# Designing a minibinder against a bacterial dehydratase

A phenylalanine sits in the opening loop of this bacterial dehydratase, at a site that also takes in helices, strands and other loops. The binder is a helical protein of 77 residues. All structures and binding outcomes here come from computation, not experiment.

Target sequence: MRFGRYYEEFDLGAVYRHAPGKTVTEHDNHQFCQLTMNHHPLHLDASYAVRTTQFRRDVVVGSYVYALLLGMSVPDVSGKAVANLEVQPLRHLAPVFHGDTVHGESTVLDKTESRRRKDHGAVTVETRGYNQDGTLVCVYGRRIIVPRRTLTGRPATEPCGAAGAA

Starting binder: SGEYAKAFVKLFDEMGALVKAGAEREAYEKLFKDLEKELLDILENSDEFKGMSEEEKQEDREAVVKTVNELWNEIFS

Predicted structure:
Amino acid sequence: MRFGRYYEEFDLGAVYRHAPGKTVTEHDNHQFCQLTMNHHPLHLDASYAVRTTQFRRDVVVGSYVYALLLGMSVPDVSGKAVANLEVQPLRHLAPVFHGDTVHGESTVLDKTESRRRKDHGAVTVETRGYNQDGTLVCVYGRRIIVPRRTLTGRPATEPCGAAGAA
Amino acid sequence: SGEYAKAFVKLFDEMGALVKAGAEREAYEKLFKDLEKELLDILENSDEFKGMSEEEKQEDREAVVKTVNELWNEIFS
Repeated sequence: MRFGRYYEEFDLGAVYRHAPGKTVTEHDNHQFCQLTMNHHPLHLDASYAVRTTQFRRDVVVGSYVYALLLGMSVPDVSGKAVANLEVQPLRHLAPVFHGDTVHGESTVLDKTESRRRKDHGAVTVETRGYNQDGTLVCVYGRRIIVPRRTLTGRPATEPCGAAGAA
Repeated sequence: SGEYAKAFVKLFDEMGALVKAGAEREAYEKLFKDLEKELLDILENSDEFKGMSEEEKQEDREAVVKTVNELWNEIFS
């Protein structure tokens, strides 16, 4: 089991499922807000909104979902990335409520060889979060730079992605 | 394959427990060090890793360390 993929190990259109999922509790959501509040006064407004609207208190913050999906996806997707060329904003398609279980999967949308760095390639991946009912709750995209298995010194006939992509 | 994702899920569970306990920054730092060790353990004990060249092994070890640091920075800035 490898940590991340070389360029050749990504298969266009492949779907990598990031198991297991995580049940997100009110405590998890609150802890993440506490850990990040030191850097932004907007959390004071968020706390106010939570106290005045029941709907807001039931919803998990997008930054938690993003960090969770990022951590869960890295071993399958970006573990070998040397740069992020583009990170598209996370799109919220449905709310994540306290008590929901979030699952992740990533789809390879595009592969492009780098003109500047011939020992690297660019891969565009879309990561999707689903709840326990199969509802798509969020999606975001990344364009990452990953190394190729070296042009010389490594086997190219059976890319590890082909052997380990199951 | 699922062992890595399980380790990250465990990290998020344990962060929640540390907040509930009122833990200081050092406890979170230790938690992330424990994650790094767990990911390296999973990596080093896999049959695929054992069959890799020493150069490939080192690249994967460095990828683990870099990933833990990047996640720390994403959460704690």

Each mutant is made from, and compared with, the parent sequence, meaning the best design up to that point.

## 1. T67V

Binder T67, in helix 4, packs against target F3 and V74. What happens when valine replaces its hydroxyl with a methyl group?

Prediction: The mutant is a poorer predicted binder, with no reliable docked structure. Valine would seem to suit these nonpolar neighbors, so the contacts do not explain the result.

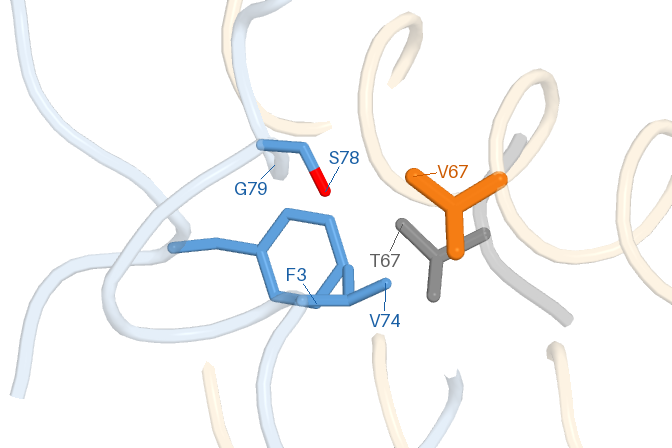
T67V beside target F3 and V74, with the old side chain gray, the new one orange and target residues blue. The close-ups each come from a single predicted structure, whose polar contacts are dashed; the text follows the consensus of the predictions, so the two can differ.

## 2. F8Y

Binder F8, in helix 1, lies against target G71 and P75. How does tyrosine fare there?

Prediction: The mutation is predicted to weaken binding, and the model cannot place the binder with confidence. This nonpolar surface may offer the added hydroxyl neither room nor a partner.

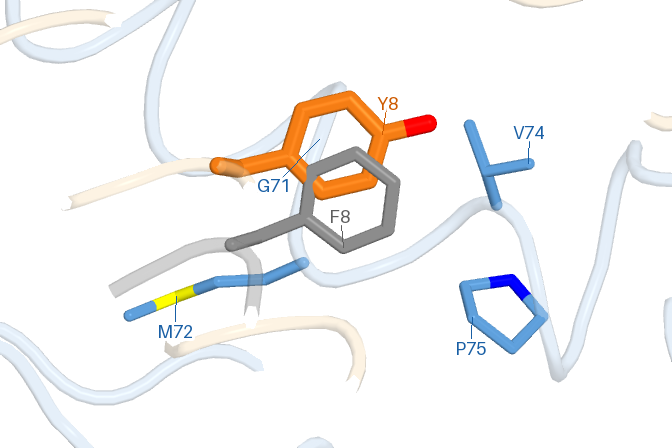
F8Y with target G71, M72, V74 and P75.

## 3. A5Y, G16Y and K20T

Binder A5 touches target A19, the backbone of binder G16 hydrogen-bonds to target H27, and binder K20 rests against that same histidine. What do two tyrosines and a threonine do here?

Prediction: Together they are predicted to be deleterious, leaving the binder's placement uncertain. Large rings in place of tiny residues could crowd the interface, but no single mutation can be blamed.

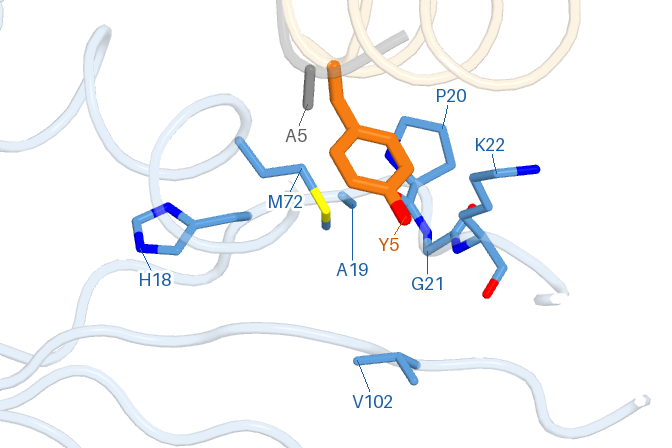
A5Y near target H18, A19 and P20, with the mutant overlaid on the parent's pose.

## 4. D60I

Binder D60, in helix 4, forms a salt bridge with target K80. What follows from putting isoleucine there?

Prediction: Binding is predicted to weaken, and no dependable complex emerges. Isoleucine cannot pair with lysine's positive charge, which is the likely cost.

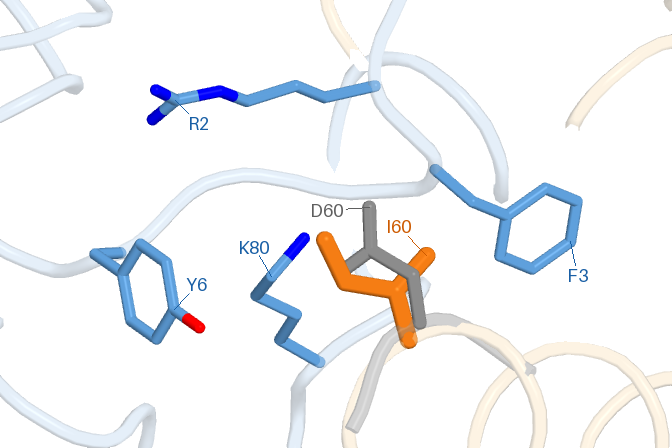
D60I near target F3 and K80, overlaid on the parent's pose.

## 5. F12L, D13P and E56Q

Binder F12 nestles among target K22, Y64, A67 and L68. Binder D13 and E56 form salt bridges with target K22 and R149, respectively. What is the effect of changing all three?

Prediction: This is a poorer predicted binder, without a trustworthy pose. It gives up a ring and two negative charges, and proline may disrupt helix 1. Any of these could contribute.

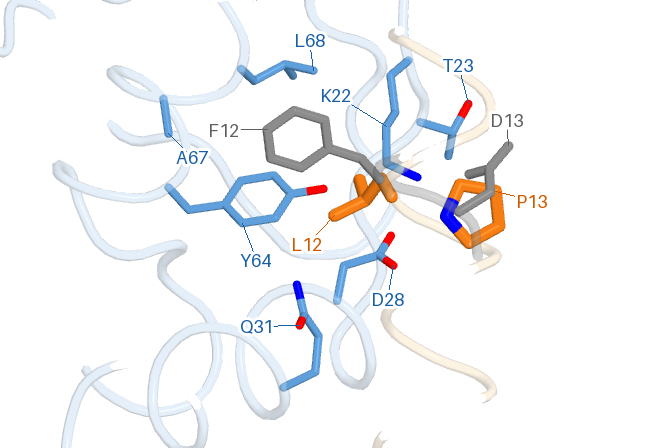
F12L and D13P near target K22, Y64, A67 and L68, overlaid on the parent's pose.

## 6. E48D

Binder E48, in helix 3, packs against target M1 and R2, hydrogen-bonds to the M1 backbone and forms a salt bridge with R2. Does a shorter acid change anything?

Prediction: The mutation is predicted to be neutral, so the parent sequence stays. D48 keeps the M1 contacts but loses R2, while binder E3 now touches M1. The salt bridge appears dispensable.

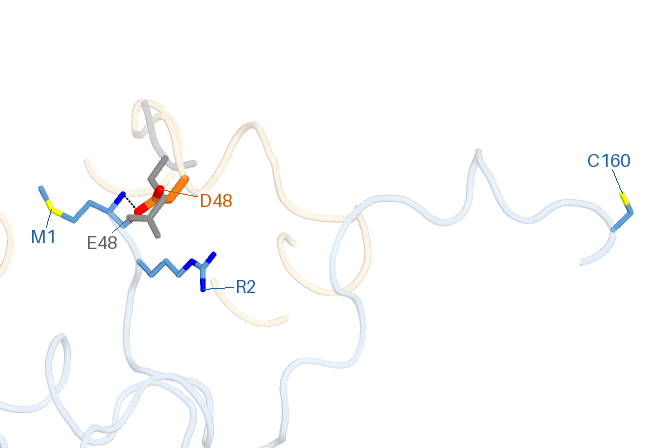
E48D with target M1 and R2.

## 7. F12Y, L43K and E55P

Binder F12 sits against target K22, Y64, A67 and L68. Binder L43 only grazes target M1 and F3, as binder E55 does target R154. How do tyrosine, lysine and proline compare?

Prediction: The combination is predicted to be deleterious, and its docking is uncertain. The hydroxyl may fit poorly, or the other mutations may unsettle helices 2 and 4; this mutant cannot separate those possibilities.

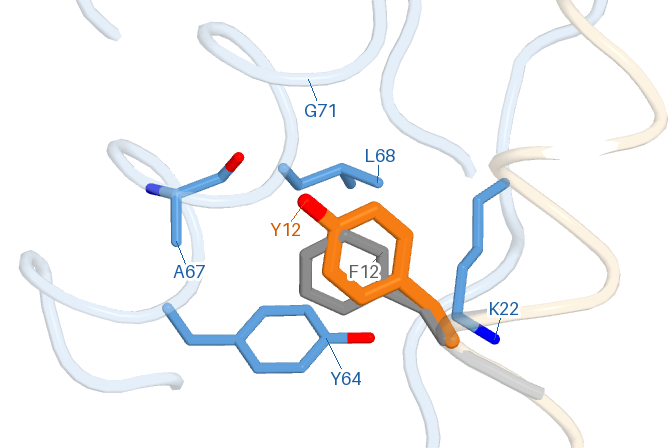
F12Y among target K22, Y64, A67 and L68, overlaid on the parent's pose.

## 8. A5I, A63N and T67V

Binder A5 touches target A19, binder A63 touches target F3, and binder T67 meets both F3 and V74. What comes of changing them together?

Prediction: The set is predicted to strengthen binding, and this mutant becomes the parent sequence. I5 spreads across target H18, A19, P20, M72 and P75, N63 meets K80, and V67 retains F3 and V74. Binder S1 gains a hydrogen bond to target D76, while binder E48 loses its salt bridge to R2 and binder E59 its hydrogen bond to Y6.

Isoleucine plausibly fills space that alanine leaves empty, though its contribution is not isolated. T67V alone is predicted to be deleterious, so its neighbors in the sequence of mutations evidently matter.

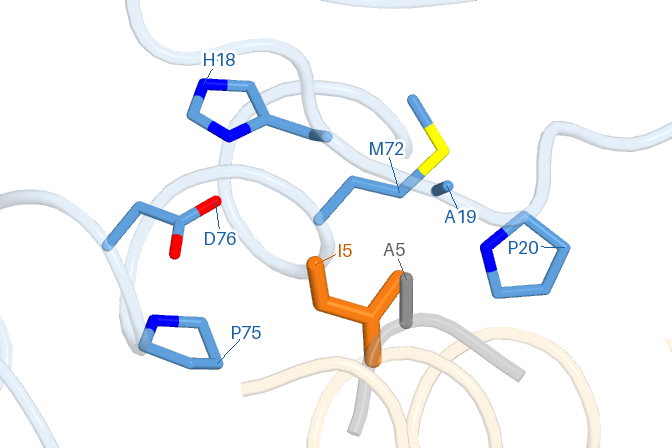
A5I with target H18, A19, P20, M72 and P75.

## 9. F12L

Binder F12 still contacts target K22, Y64, A67 and L68. What does leucine do on its own?

Prediction: The mutant is a far poorer predicted binder, with no convincing placement. Leucine is also hydrophobic, which suggests that the size and flat shape of the ring matter.

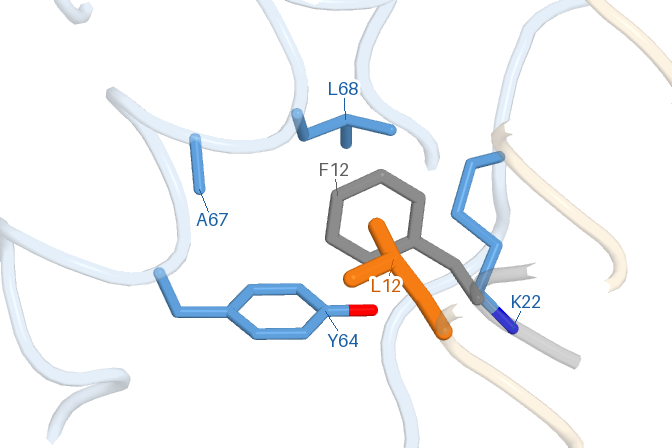
F12L with target K22, Y64, A67 and L68.

## 10. Y4I

Binder Y4, in helix 1, lies against target M1, R2, F3 and P75. How does a smaller, branched side chain fare?

Prediction: Y4I is predicted to be beneficial and joins the parent sequence. I4 keeps M1 and P75. Binder F8 shifts from target P75 to V74, and binder S1 loses its hydrogen bond to D76. The contacts alone do not explain the gain, though a compact nonpolar residue may let the helix settle more comfortably.

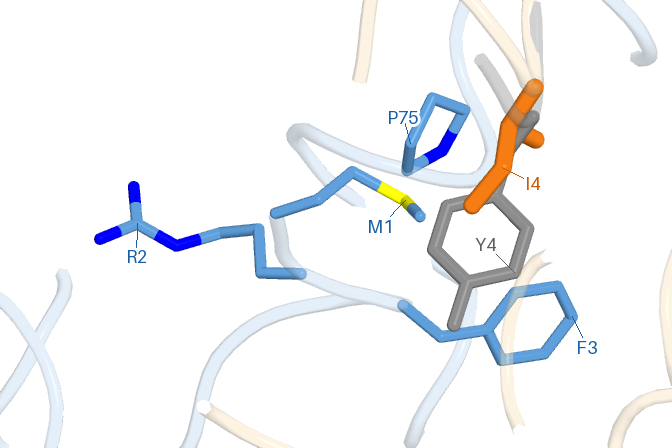
Y4I with target M1, R2, F3 and P75.

## 11. S1V, D13Y and N63D

Binder S1 touches target P75, and binder D13 pairs with target K22. Binder N63 now contacts target F3 and hydrogen-bonds to the G79 backbone. What if all three change?

Prediction: Binding is predicted to weaken sharply, and no reliable complex forms in the model. Tyrosine cannot keep the salt bridge, and aspartate lacks asparagine's hydrogen-bond donor, but the loss cannot be assigned to one mutation.

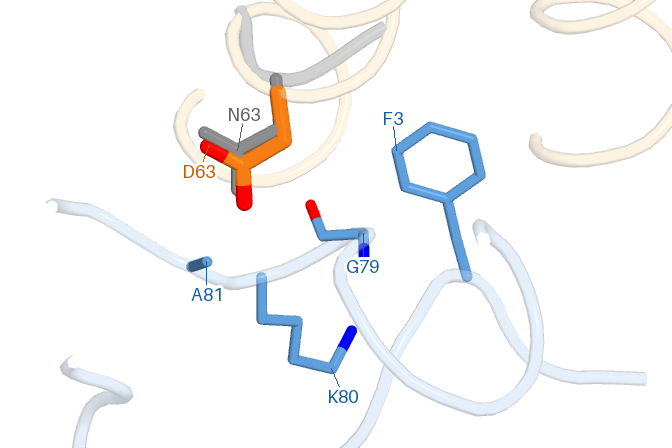
N63D near target F3, G79 and K80, overlaid on the parent's pose.

## 12. V64W

Binder V64, in helix 4, packs against target F3. What does tryptophan bring to this contact?

Prediction: It is predicted to be strongly deleterious, leaving the pose unresolved. The space beside F3 is probably too tight for so large a ring system.

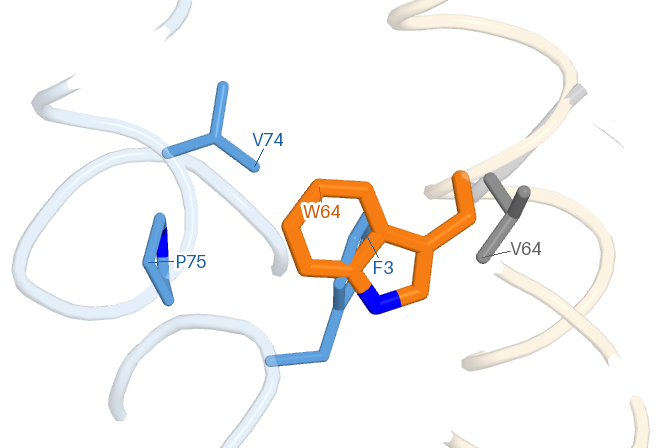
V64W near target F3, V74 and P75, overlaid on the parent's pose.

## 13. F12H

Binder F12 rests on target K22, Y64, A67 and L68. How does histidine's ring compare?

Prediction: This is a much poorer predicted binder, and the model finds no secure placement. Histidine is smaller and more polar. Taken with F12L, the result suggests a need for a ring that is both large and nonpolar.

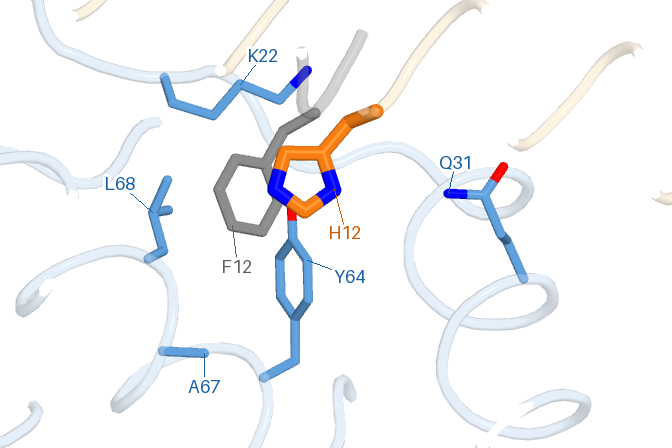
F12H with target K22, Y64, A67 and L68.

## 14. E59F

Binder E59, in helix 4, has no lasting target contact in the parent sequence. What happens with phenylalanine in its place?

Prediction: The mutation is predicted to strengthen binding greatly and is carried forward. F59 packs against target Y6, K80 and P147, whose rings and hydrocarbon chain probably suit an aromatic partner. Binder G16 and L18 gain backbone hydrogen bonds to target H27 and Q31, respectively. Binder N63 packs against target G79, while binder V19 loses touch with Q31.

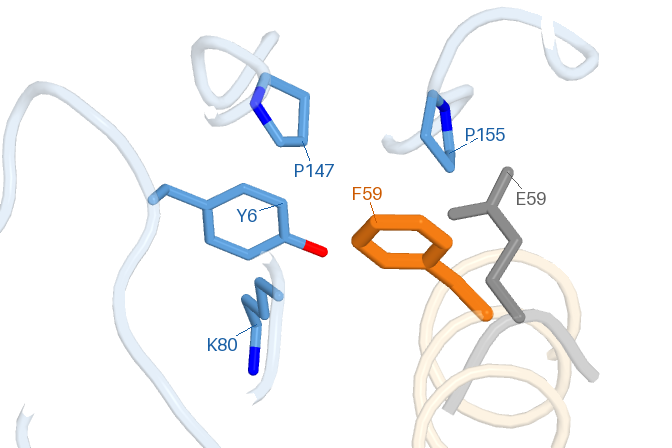
E59F with target Y6, K80 and P147.

## 15. A17Q, I42V and D60W

Binder A17 brushes target H27, binder I42 contacts target M1, and binder D60 forms its salt bridge with target K80. What is the combined effect of these mutations?

Prediction: The mutant is a far poorer predicted binder, with no credible docked structure. Like D60I, it removes the charge facing K80, a plausible cause, although the other mutations may contribute.

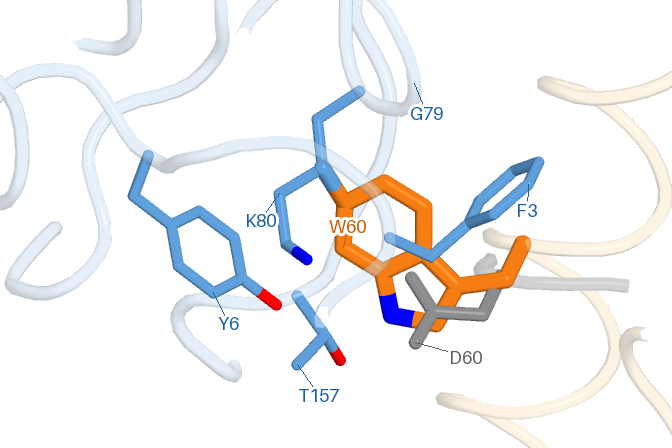
D60W near target F3, Y6 and K80, overlaid on the parent's pose.

## What the target wants

The best design is mutant 14, which carries Y4I, A5I, E59F, A63N and T67V. It is a far better predicted binder than the starting design, and its interface is modelled with confidence.

Final binder: SGEIIKAFVKLFDEMGALVKAGAEREAYEKLFKDLEKELLDILENSDEFKGMSEEEKQFDRENVVKVVNELWNEIFS

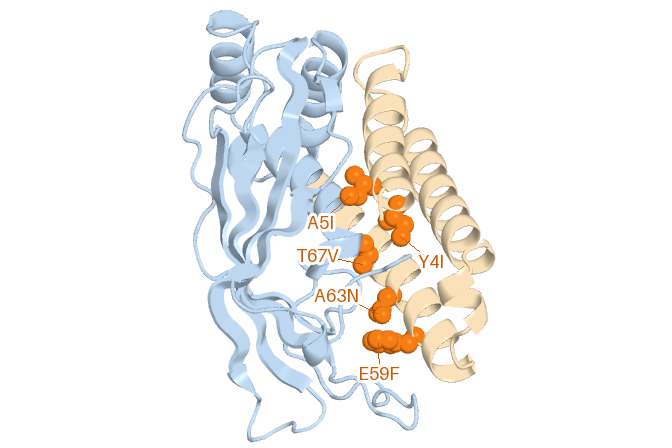
The final complex, with the target pale blue, the binder pale orange and side chains that differ from the start shown as orange spheres.

Along binder helix 1, the predictions favor nonpolar packing: isoleucine at 4 beside target M1 and P75, phenylalanine at 8 against G71 and V74, and phenylalanine at 12 among K22, Y64, A67 and L68. Isoleucine at 5 covers the patch around target A19 and M72, though it is tested only in combination.

Along helix 4, they favor phenylalanine at 59 against target Y6, K80 and P147, aspartate at 60 opposite K80, and modest side chains at 63, 64 and 67 around F3. The salt bridges from binder D13 to target K22 and from binder E56 to target R149 persist, but neither is tested alone. Binder position 48 accepts either acid.

The predictions argue against tyrosine at 8, leucine or histidine at 12, tryptophan at 64 and losing the charge at 60. They support valine at 67 only in the company of the other mutations.